# A minibinder against a CtsR family transcriptional regulator

The surface covered by the binder was a largely helical patch in the C-terminal half of the target, a CtsR family transcriptional regulator from Bacillota. Aliphatic side chains and tyrosines lay there among acidic and basic residues. The 64-residue binder met this patch with its second and third helices and the loop between them.

Target sequence: MADSIELYLKQLLELSTREYILIQRGDLAVKFNCVPSQINYVLSTRFTPEKGFLVESRRGGGGYIRIIKIKGFKSRDLSVIIKDLRDKELSKEQAADIIYSLYQEKIITRREAKIMEGAVEMVDSLSSQLPSGKGKEVNKELLLTMLEAILKDK

Starting binder sequence: PTVAELERMTPVELLISGRRHAKATGQYSWDGPSESDEPAAVAARRQLETYREVFRAKVRRLAQ

Computed backbone of the complex, before any changes:
């Protein structure tokens, strides 16, 4: 139940052209055939600032809920990181460390971090089958490419 | 490392070093920090927050 509610709300946020959605709590309870306390549980545990969300509601039950997706990056902050990275070489472990730390600082989202982590692992596996000497440069270029894509998406 | 030593690091160096500290002290998790109240765990979390504070201040200055 909680996972289904979470997935639905995240899908609505993904389709939204704005940084937020507006939903009536009562509509959610009817849609999922659940009690309001289950809705409150999902909001308080799955949609927190630490996970990149802000939930605003008026007091009392049955009112509108605004769920705001805090974009996980600050354009200027990410630009600073990209600039610093350009003159470095990175092991796979260092690339993964940077990805995790950017997520922890809310500069990138958890979803972005998990996708990037998977890409780093796959590229590292493929690079080990090629002549050595380029692995750290490949890791750096991969990370830069992904972060620049995130920056361009705003 | 001292605050002065952290201040000499670039933003990327701070991220790498802070993550290494978090791993060495068991303070890493995708779902949150350790909940231990042991003095060593408390000190480790405090040092990690120092890394993060220096990082944020440095990035803010460089982004201006």
């Amino acid at each position: 139940m909680a996972d289904s509610i979470e997935l639905y709300l995240k899908q609505l946020l993904e389709l939204s052209t704005r940084e937020y959605i507006l939903i009536q709590r009562g509509d959610l309870a009817v849609k999922f055939n659940c009690v309001p306390s289950q809705i409150n549980y999902v909001l308080s545990t799955r949609f927190t600032p630490e996970k990149g969300f802000l939930v605003e509601s008026r007091r009392g039950g049955g009112g509108y809920i605004r769920i705001i997706k805090i974009k996980g990056f600050k354009s200027r902050d990410l630009s600073v990181i990209i600039k610093d990275l350009r003159d470095k070489e990175l092991s796979k472990e260092q690339a993964a460390d940077i990805i995790y730390s950017l997520y922890q600082e809310k500069i990138i989202t958890r979803r972005e971090a998990k996708i990037m982590e998977g890409a780093v692992e796959m590229v590292d596996s493929l690079s080990s089958q090629l002549p050595s000497g380029k692995g750290k440069e490949v890791n750096k270029e991969l990370l830069l490419t992904m972060l620049e894509a995130i920056l361009k998406d705003k | 490392p001292t605050v002065a030593e952290l201040e000499r690091m670039t933003p990327v160096e701070l991220l790498i070093s802070g993550r290494r500290h978090a791993k060495a002290t068991g303070q890493y998790s995708w779902d949150g920090p350790s909940e231990s109240d042991e003095p060593a765990a408390v000190a480790a979390r405090r040092q990690l927050e120092t890394y993060r504070e220096v990082f944020r201040a440095k990035v803010r200055r460089l982004a201006q």

All structures and effects on binding described here came from computation, not from experiment. Each mutant was made from and compared with the best design so far, called the reference. All mutations were in the binder.

## Helix 2 and the end of helix 3

R19K changed a helix 2 arginine that lay against target D97 and Y100 and formed a salt bridge with D97. Predicted affinity was higher, and the mutant became the reference. Lysine kept these interactions while its neighbours rearranged: binder R20 replaced K23 in pairing with target D97, binder I16 reached D97, and binder Y28 settled against target Y100. The slimmer cation may have left more room for them.

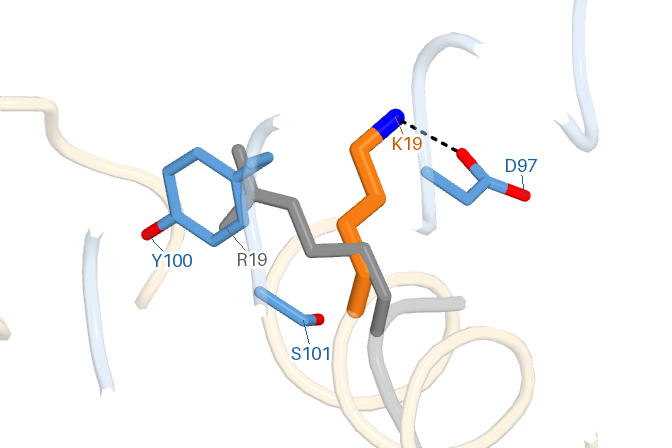
R19K beside target D97, Y100 and S101, with the old side chain in gray, the new one in orange and target residues in blue. Here and below, any dashes link polar atoms that lie close in one sampled model; a bond that most other predictions lack is treated as absent in the text.

Near the end of helix 3, V59H replaced a valine that rested on target D77 and V80. The predicted loss was large, and the mutation was dropped. No reliable binding pose emerged, so new contacts could not be assigned. A bulkier, more polar ring probably fitted poorly where valine had lain close against the target helix.

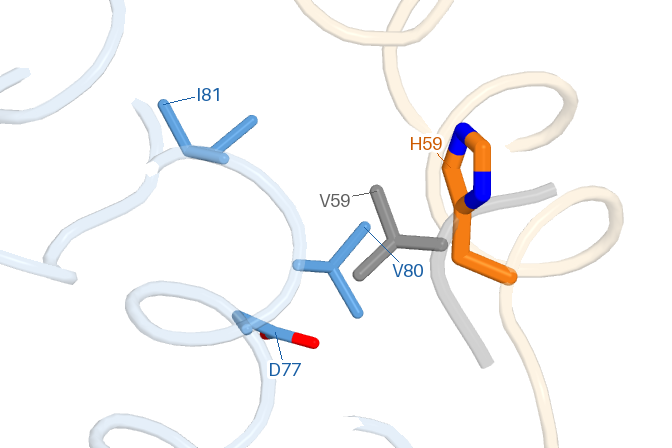
V59H with target D77, V80 and I81.

## The loop and the rim around target E105

In the reference for W30Y/E35D/A63R, the loop tryptophan lay across target Y100, Y103, A113, K114 and E117, with a backbone hydrogen bond to R110. Binder E35 had no stable partner, and the backbone of A63 bonded to target R76. The mutant ranked worse and was set aside. Y30 covered the same residues and hydrogen-bonded to target E117, but lost the bond to R110. R63 added packing on target R76 and a salt bridge to D77, while D35 stayed free. The smaller ring may have filled its site less well, although no mutation was tested alone.

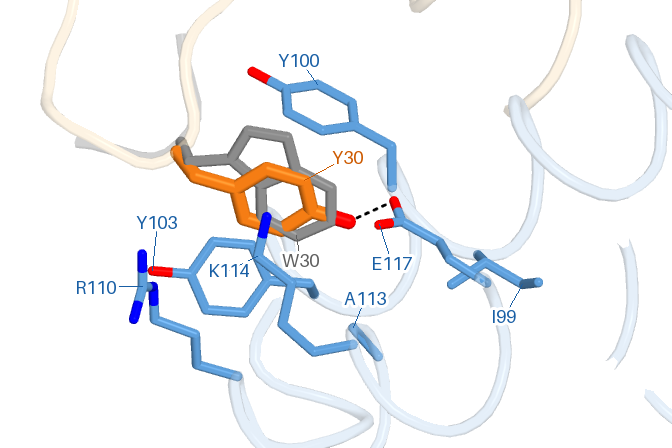
W30Y among target Y100, Y103, R110, A113, K114 and E117.

R52N altered a helix 3 arginine that hydrogen-bonded to target Q104 and both packed against and paired with E105. Predicted affinity was much lower, so arginine was retained. Asparagine only grazed target E105, and more distant interactions also disappeared, including the salt bridge from binder R20 to target D97. Giving up the rim interactions with nothing in their place was the likely cost.

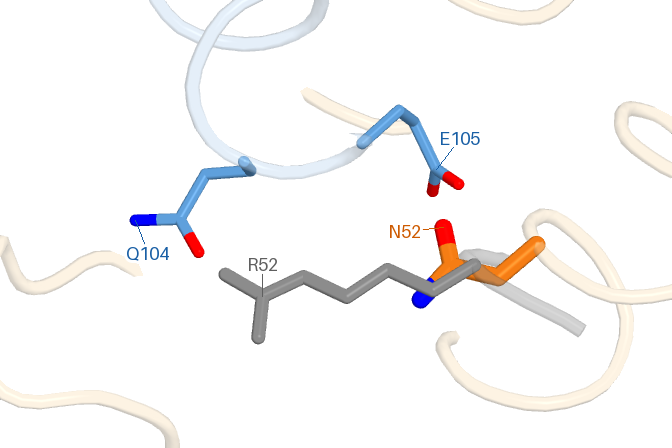
R52N next to target Q104 and E105.

The loop tyrosine replaced in Y28P had been leaning on target Y100. This mutation was predicted to be harmful and was not kept. Proline made little contact with Y100, and helix 2 was affected too: binder L15 lost its backbone bond to target S101, and K19 ceded its salt bridge with target D97 to K23. Proline's restricted backbone may have reshaped the loop and shifted the adjoining helix.

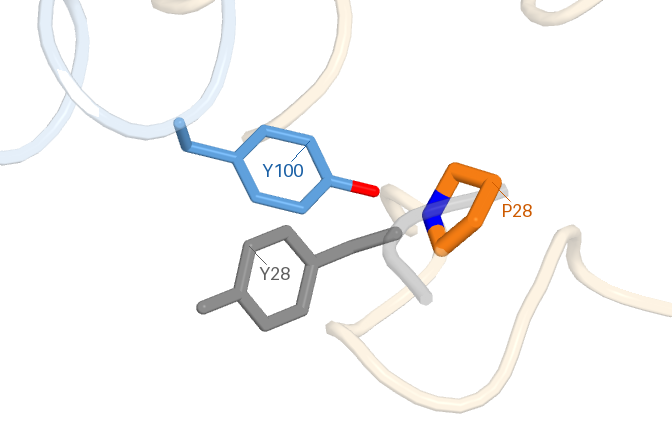
Y28P beside target Y100.

E35D/R52S/E53V combined a change at binder R52, the partner of target Q104 and E105, with changes at two glutamates that had no lasting target contact. It brought a predicted gain, and all three mutations entered the reference. S52 hydrogen-bonded to target E105, V53 packed on target I68, and D35 remained unengaged. Binder R56 also gained a bond to the backbone of target E105, and P11 reached target D84. The new nonpolar contact and rearranged rim may have compensated for the arginine, which was evidently dispensable in this setting, but the credit could not be divided.

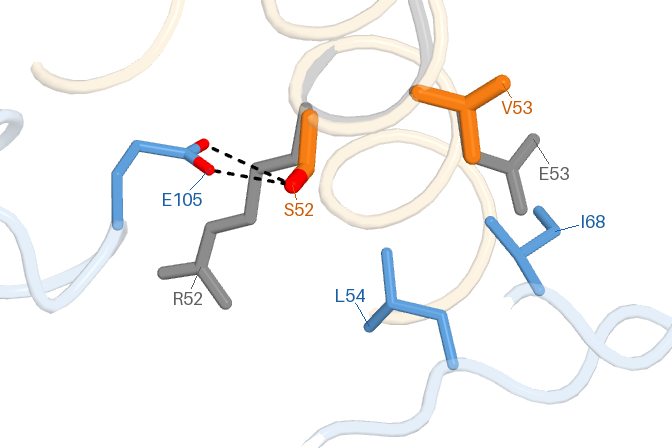
R52S and E53V with target L54, I68 and E105, the old binder overlaid on the new pose.

## Along helix 3

R46P was made at a helix 3 arginine with no persistent target contact. The mutant ranked far worse and was discarded. Proline did not engage the target either, so the contacts offered no explanation. Because proline lacks the amide hydrogen needed for helical hydrogen bonding, it probably distorted the helix that presented binder F55 and V59.

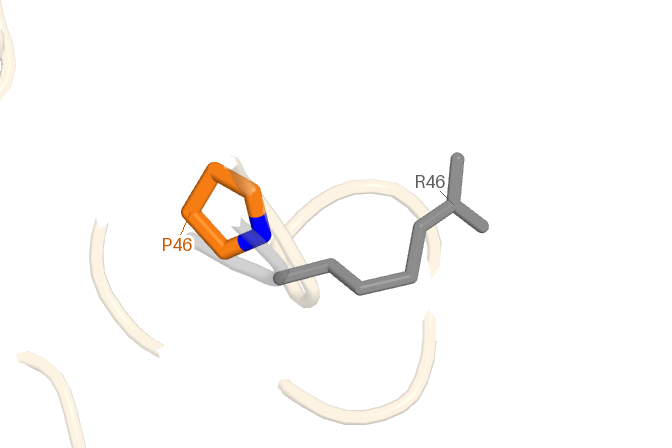
R46P with the old binder overlaid on the new pose and no target residue near enough to be drawn.

Further along the helix, R60K exchanged an arginine that touched target E19 and formed a salt bridge with it. The change was predicted to be harmless, but with no clear advantage it was not adopted. Lysine found no regular partner, suggesting that this peripheral ion pair contributed little.

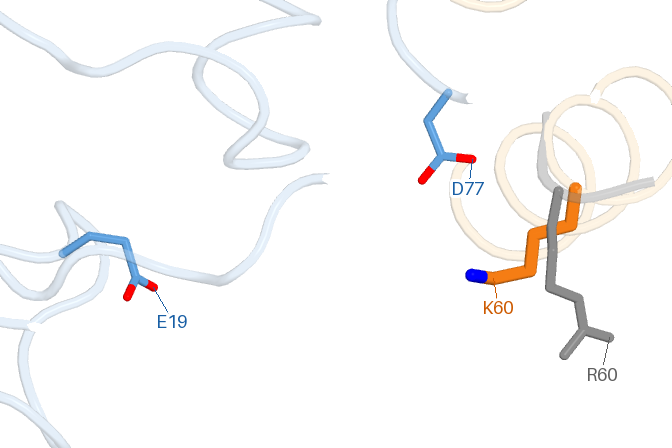
R60K with target E19 and D77.

## The nonpolar face and its borders

I16H replaced a helix 2 isoleucine packed against target Q94, D97 and I98. Predicted affinity was lower, and the reference stood. Histidine stayed against Q94 and D97 and hydrogen-bonded to the latter, but no longer reached I98. An exposed hydrogen bond was apparently a poor trade for nonpolar packing.

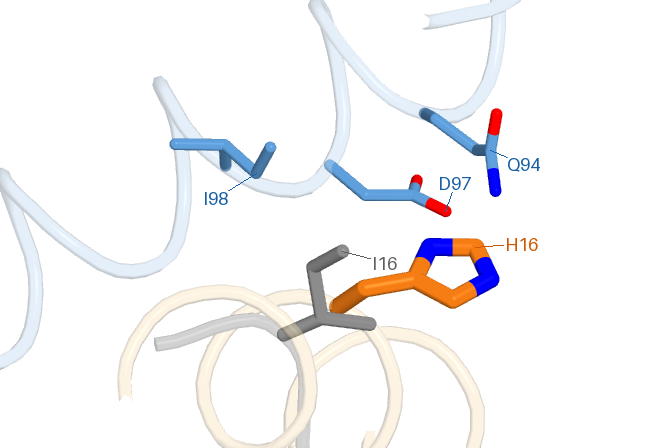
I16H against target Q94, D97 and I98.

V12I/S52N/F55N involved both helices. Binder V12 had nestled among target D84, L85, K88 and I98 with a backbone bond to D84, S52 had bonded to target E105, and F55 had covered target F73, I81, E105 and I107. The combination was predicted to be harmful and was rejected. I12 preserved the valine's contacts and N52 still bonded to target E105, whereas N55 touched only F73. Binder R56 also lost its bond to the target backbone. Removing the aromatic ring from I81 and I107 was the most plausible cause, though it was not isolated.

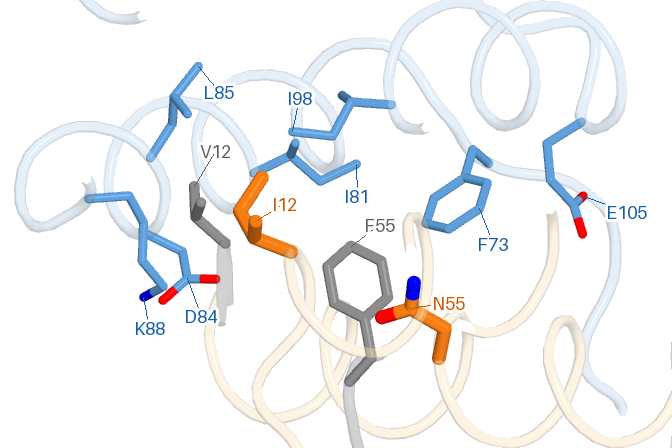
V12I and F55N with target F73, I81, D84, L85, K88, I98 and E105.

The leucine changed in L15E sat on target I98, S101 and L102, its backbone hydrogen-bonded to S101. A large predicted loss followed, and leucine was kept. Glutamate retained only packing on S101, and binder I16 lost contact with target D97. A carboxylate was probably costly to bury on this nonpolar surface, particularly with acidic target residues nearby.

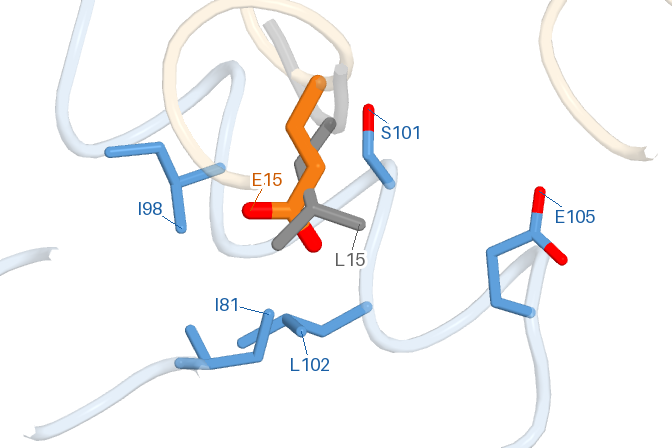
L15E with target I81, I98, S101, L102 and E105.

Just before helix 2, T10S removed the methyl group of a threonine that hydrogen-bonded to target D84 and K88. Predicted affinity was essentially unchanged, and the reference kept threonine. Serine maintained the bond to D84 but not to K88, which suggested that a small hydroxyl side chain sufficed here.

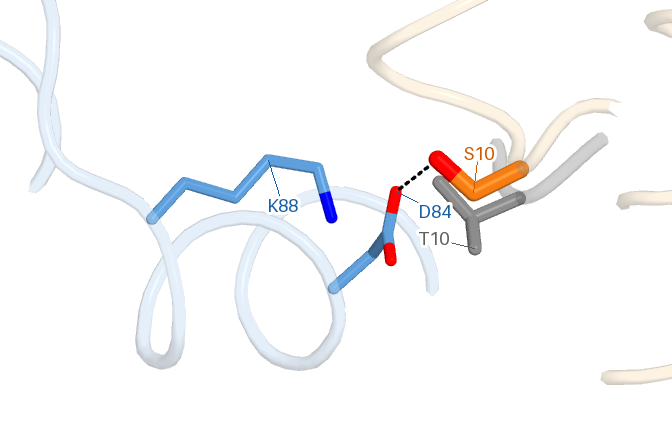
T10S beside target D84 and K88.

V12K introduced a charge where valine had bonded through its backbone to target D84 and fitted among D84, L85, K88 and I98. The mutant was predicted to be very harmful and went no further. The complex could not be modelled with confidence. Unlike isoleucine, which had preserved the local contacts, lysine would have brought a long cation into a partly nonpolar recess beside target K88.

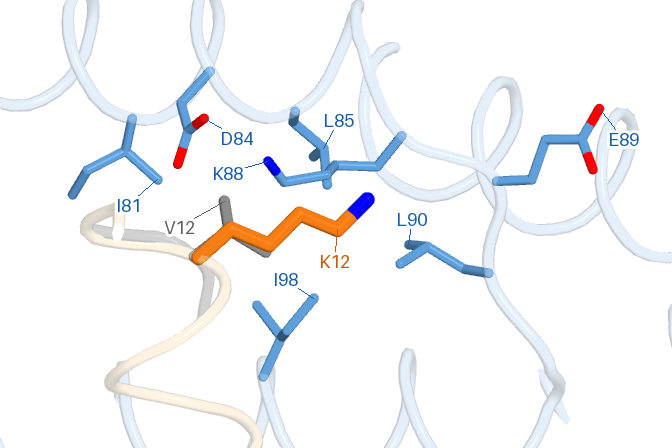
V12K overlaid on the reference pose, with target D84, L85, K88, L90 and I98.

On helix 3, R56T shortened an arginine that lay along target I70, F73 and E105, engaging E105 through a salt bridge and a bond to its backbone. The mutant ranked about level with the reference and did not replace it. Threonine touched only target F73. The arginine's interactions thus seemed to add little overall, perhaps because water competed for them at the rim.

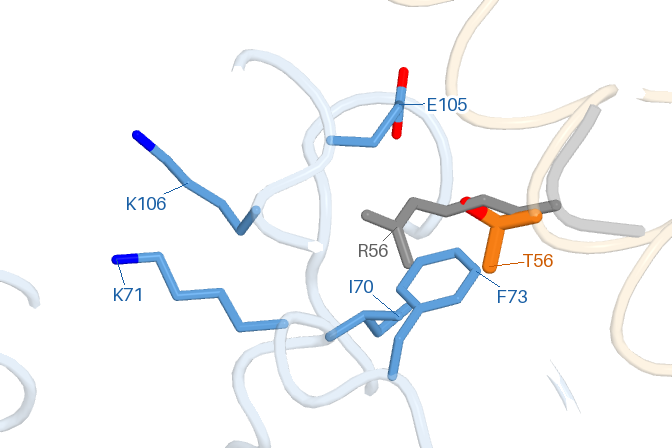
R56T with target I70, F73 and E105.

## Helix 2 and the adjoining loop

E13K/L15E/D31E changed a glutamate that only brushed target D84 and K88, the leucine on target I98, S101 and L102, and a loop aspartate paired with target R110. Predicted affinity was far lower, and none of the mutations was retained. No dependable pose was obtained. L15E had caused a large predicted loss alone and may have sufficed here, leaving the effects of the other two unknown.

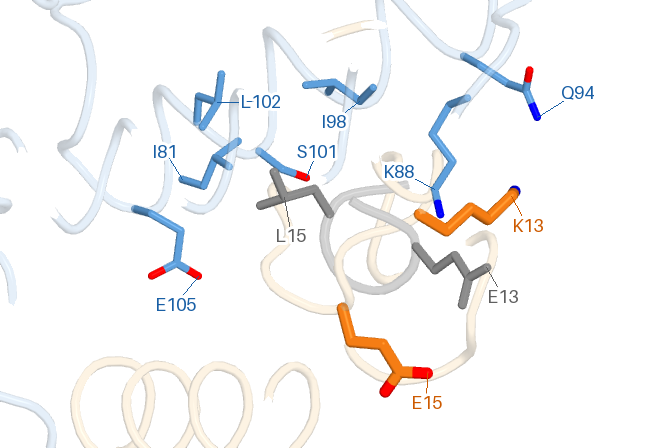
L15E and E13K overlaid on the reference pose, with target K88, I98, S101 and L102.

Y28D returned to the loop tyrosine that rested against target Y100. It was predicted to be helpful and was carried into the reference. Aspartate scarcely touched Y100, but the loop's backbone bonds shifted: binder W30 now bonded to target Q104 instead of R110, and binder S29 released Q104. Since proline had also given up the ring contact, with the opposite outcome, loop conformation probably mattered more than packing at this position. The contacts did not establish why the new arrangement was preferred.

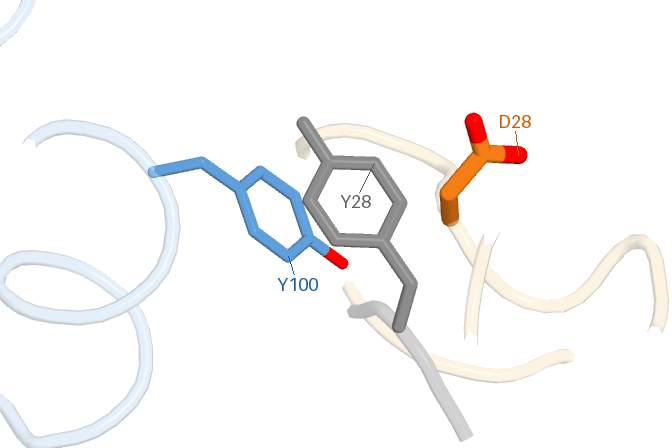
Y28D near target Y100.

In I16V/D31E/G32A, the original isoleucine touched target Q94 and I98, the aspartate paired with target R110, and the glycine lightly contacted target Q104. The mutant ranked worse, leaving the reference in place. V16 kept I98 but lost Q94, E31 preserved the salt bridge, and A32 had no stable contact. The backbone bond from binder W30 to target Q104 also disappeared. Reduced packing or a less flexible loop could each have been responsible.

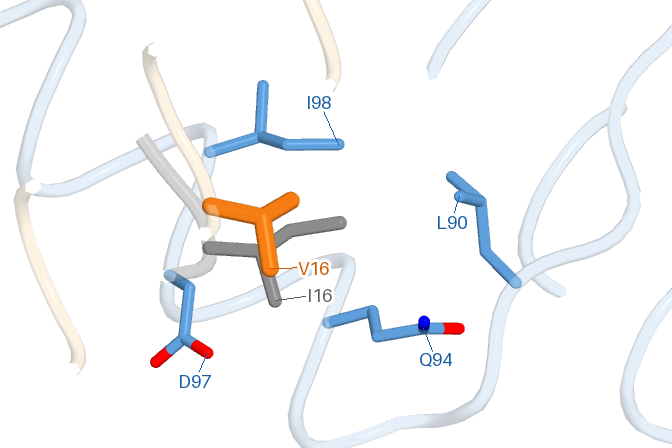
I16V with target L90, Q94, D97 and I98.

## The complex as a whole

The best design carried R19K/Y28D/E35D/R52S/E53V. It ranked far better than the starting binder, and its interface was predicted with confidence.

Final binder sequence: PTVAELERMTPVELLISGKRHAKATGQDSWDGPSDSDEPAAVAARRQLETYSVVFRAKVRRLAQ

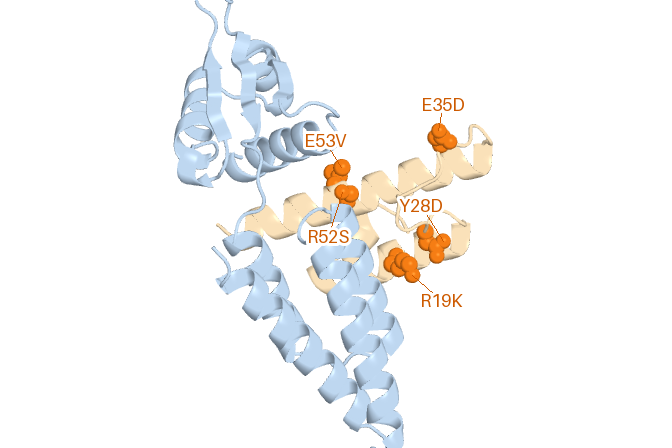
The final complex, with the target in pale blue, the binder in pale orange and side chains that differ from the start as orange spheres.

The predictions favored a nonpolar centre on the binder: V12 against target L85 and I98, L15 on I98 and L102, I16 on Q94 and I98, and a compact V59 on V80. They also supported keeping the large rings of F55, over target I81 and I107, and W30, across target Y100 and Y103, although these were changed only in combinations.

Around that centre, the preferred binder had lysine at 19 and arginine at 20 facing target D97, an acid at 31 facing target R110, and a small hydroxyl at 10 for target D84. Aspartate was favored at binder position 28, and serine at 52 together with V53 and D35. The salt bridges of binder R56 and R60 appeared optional. The changes to avoid, according to the predictions, were charges at binder positions 12 and 15, histidine at 16 or 59, asparagine at 52 without compensating contacts, and proline at loop position 28 or within helix 3 at 46.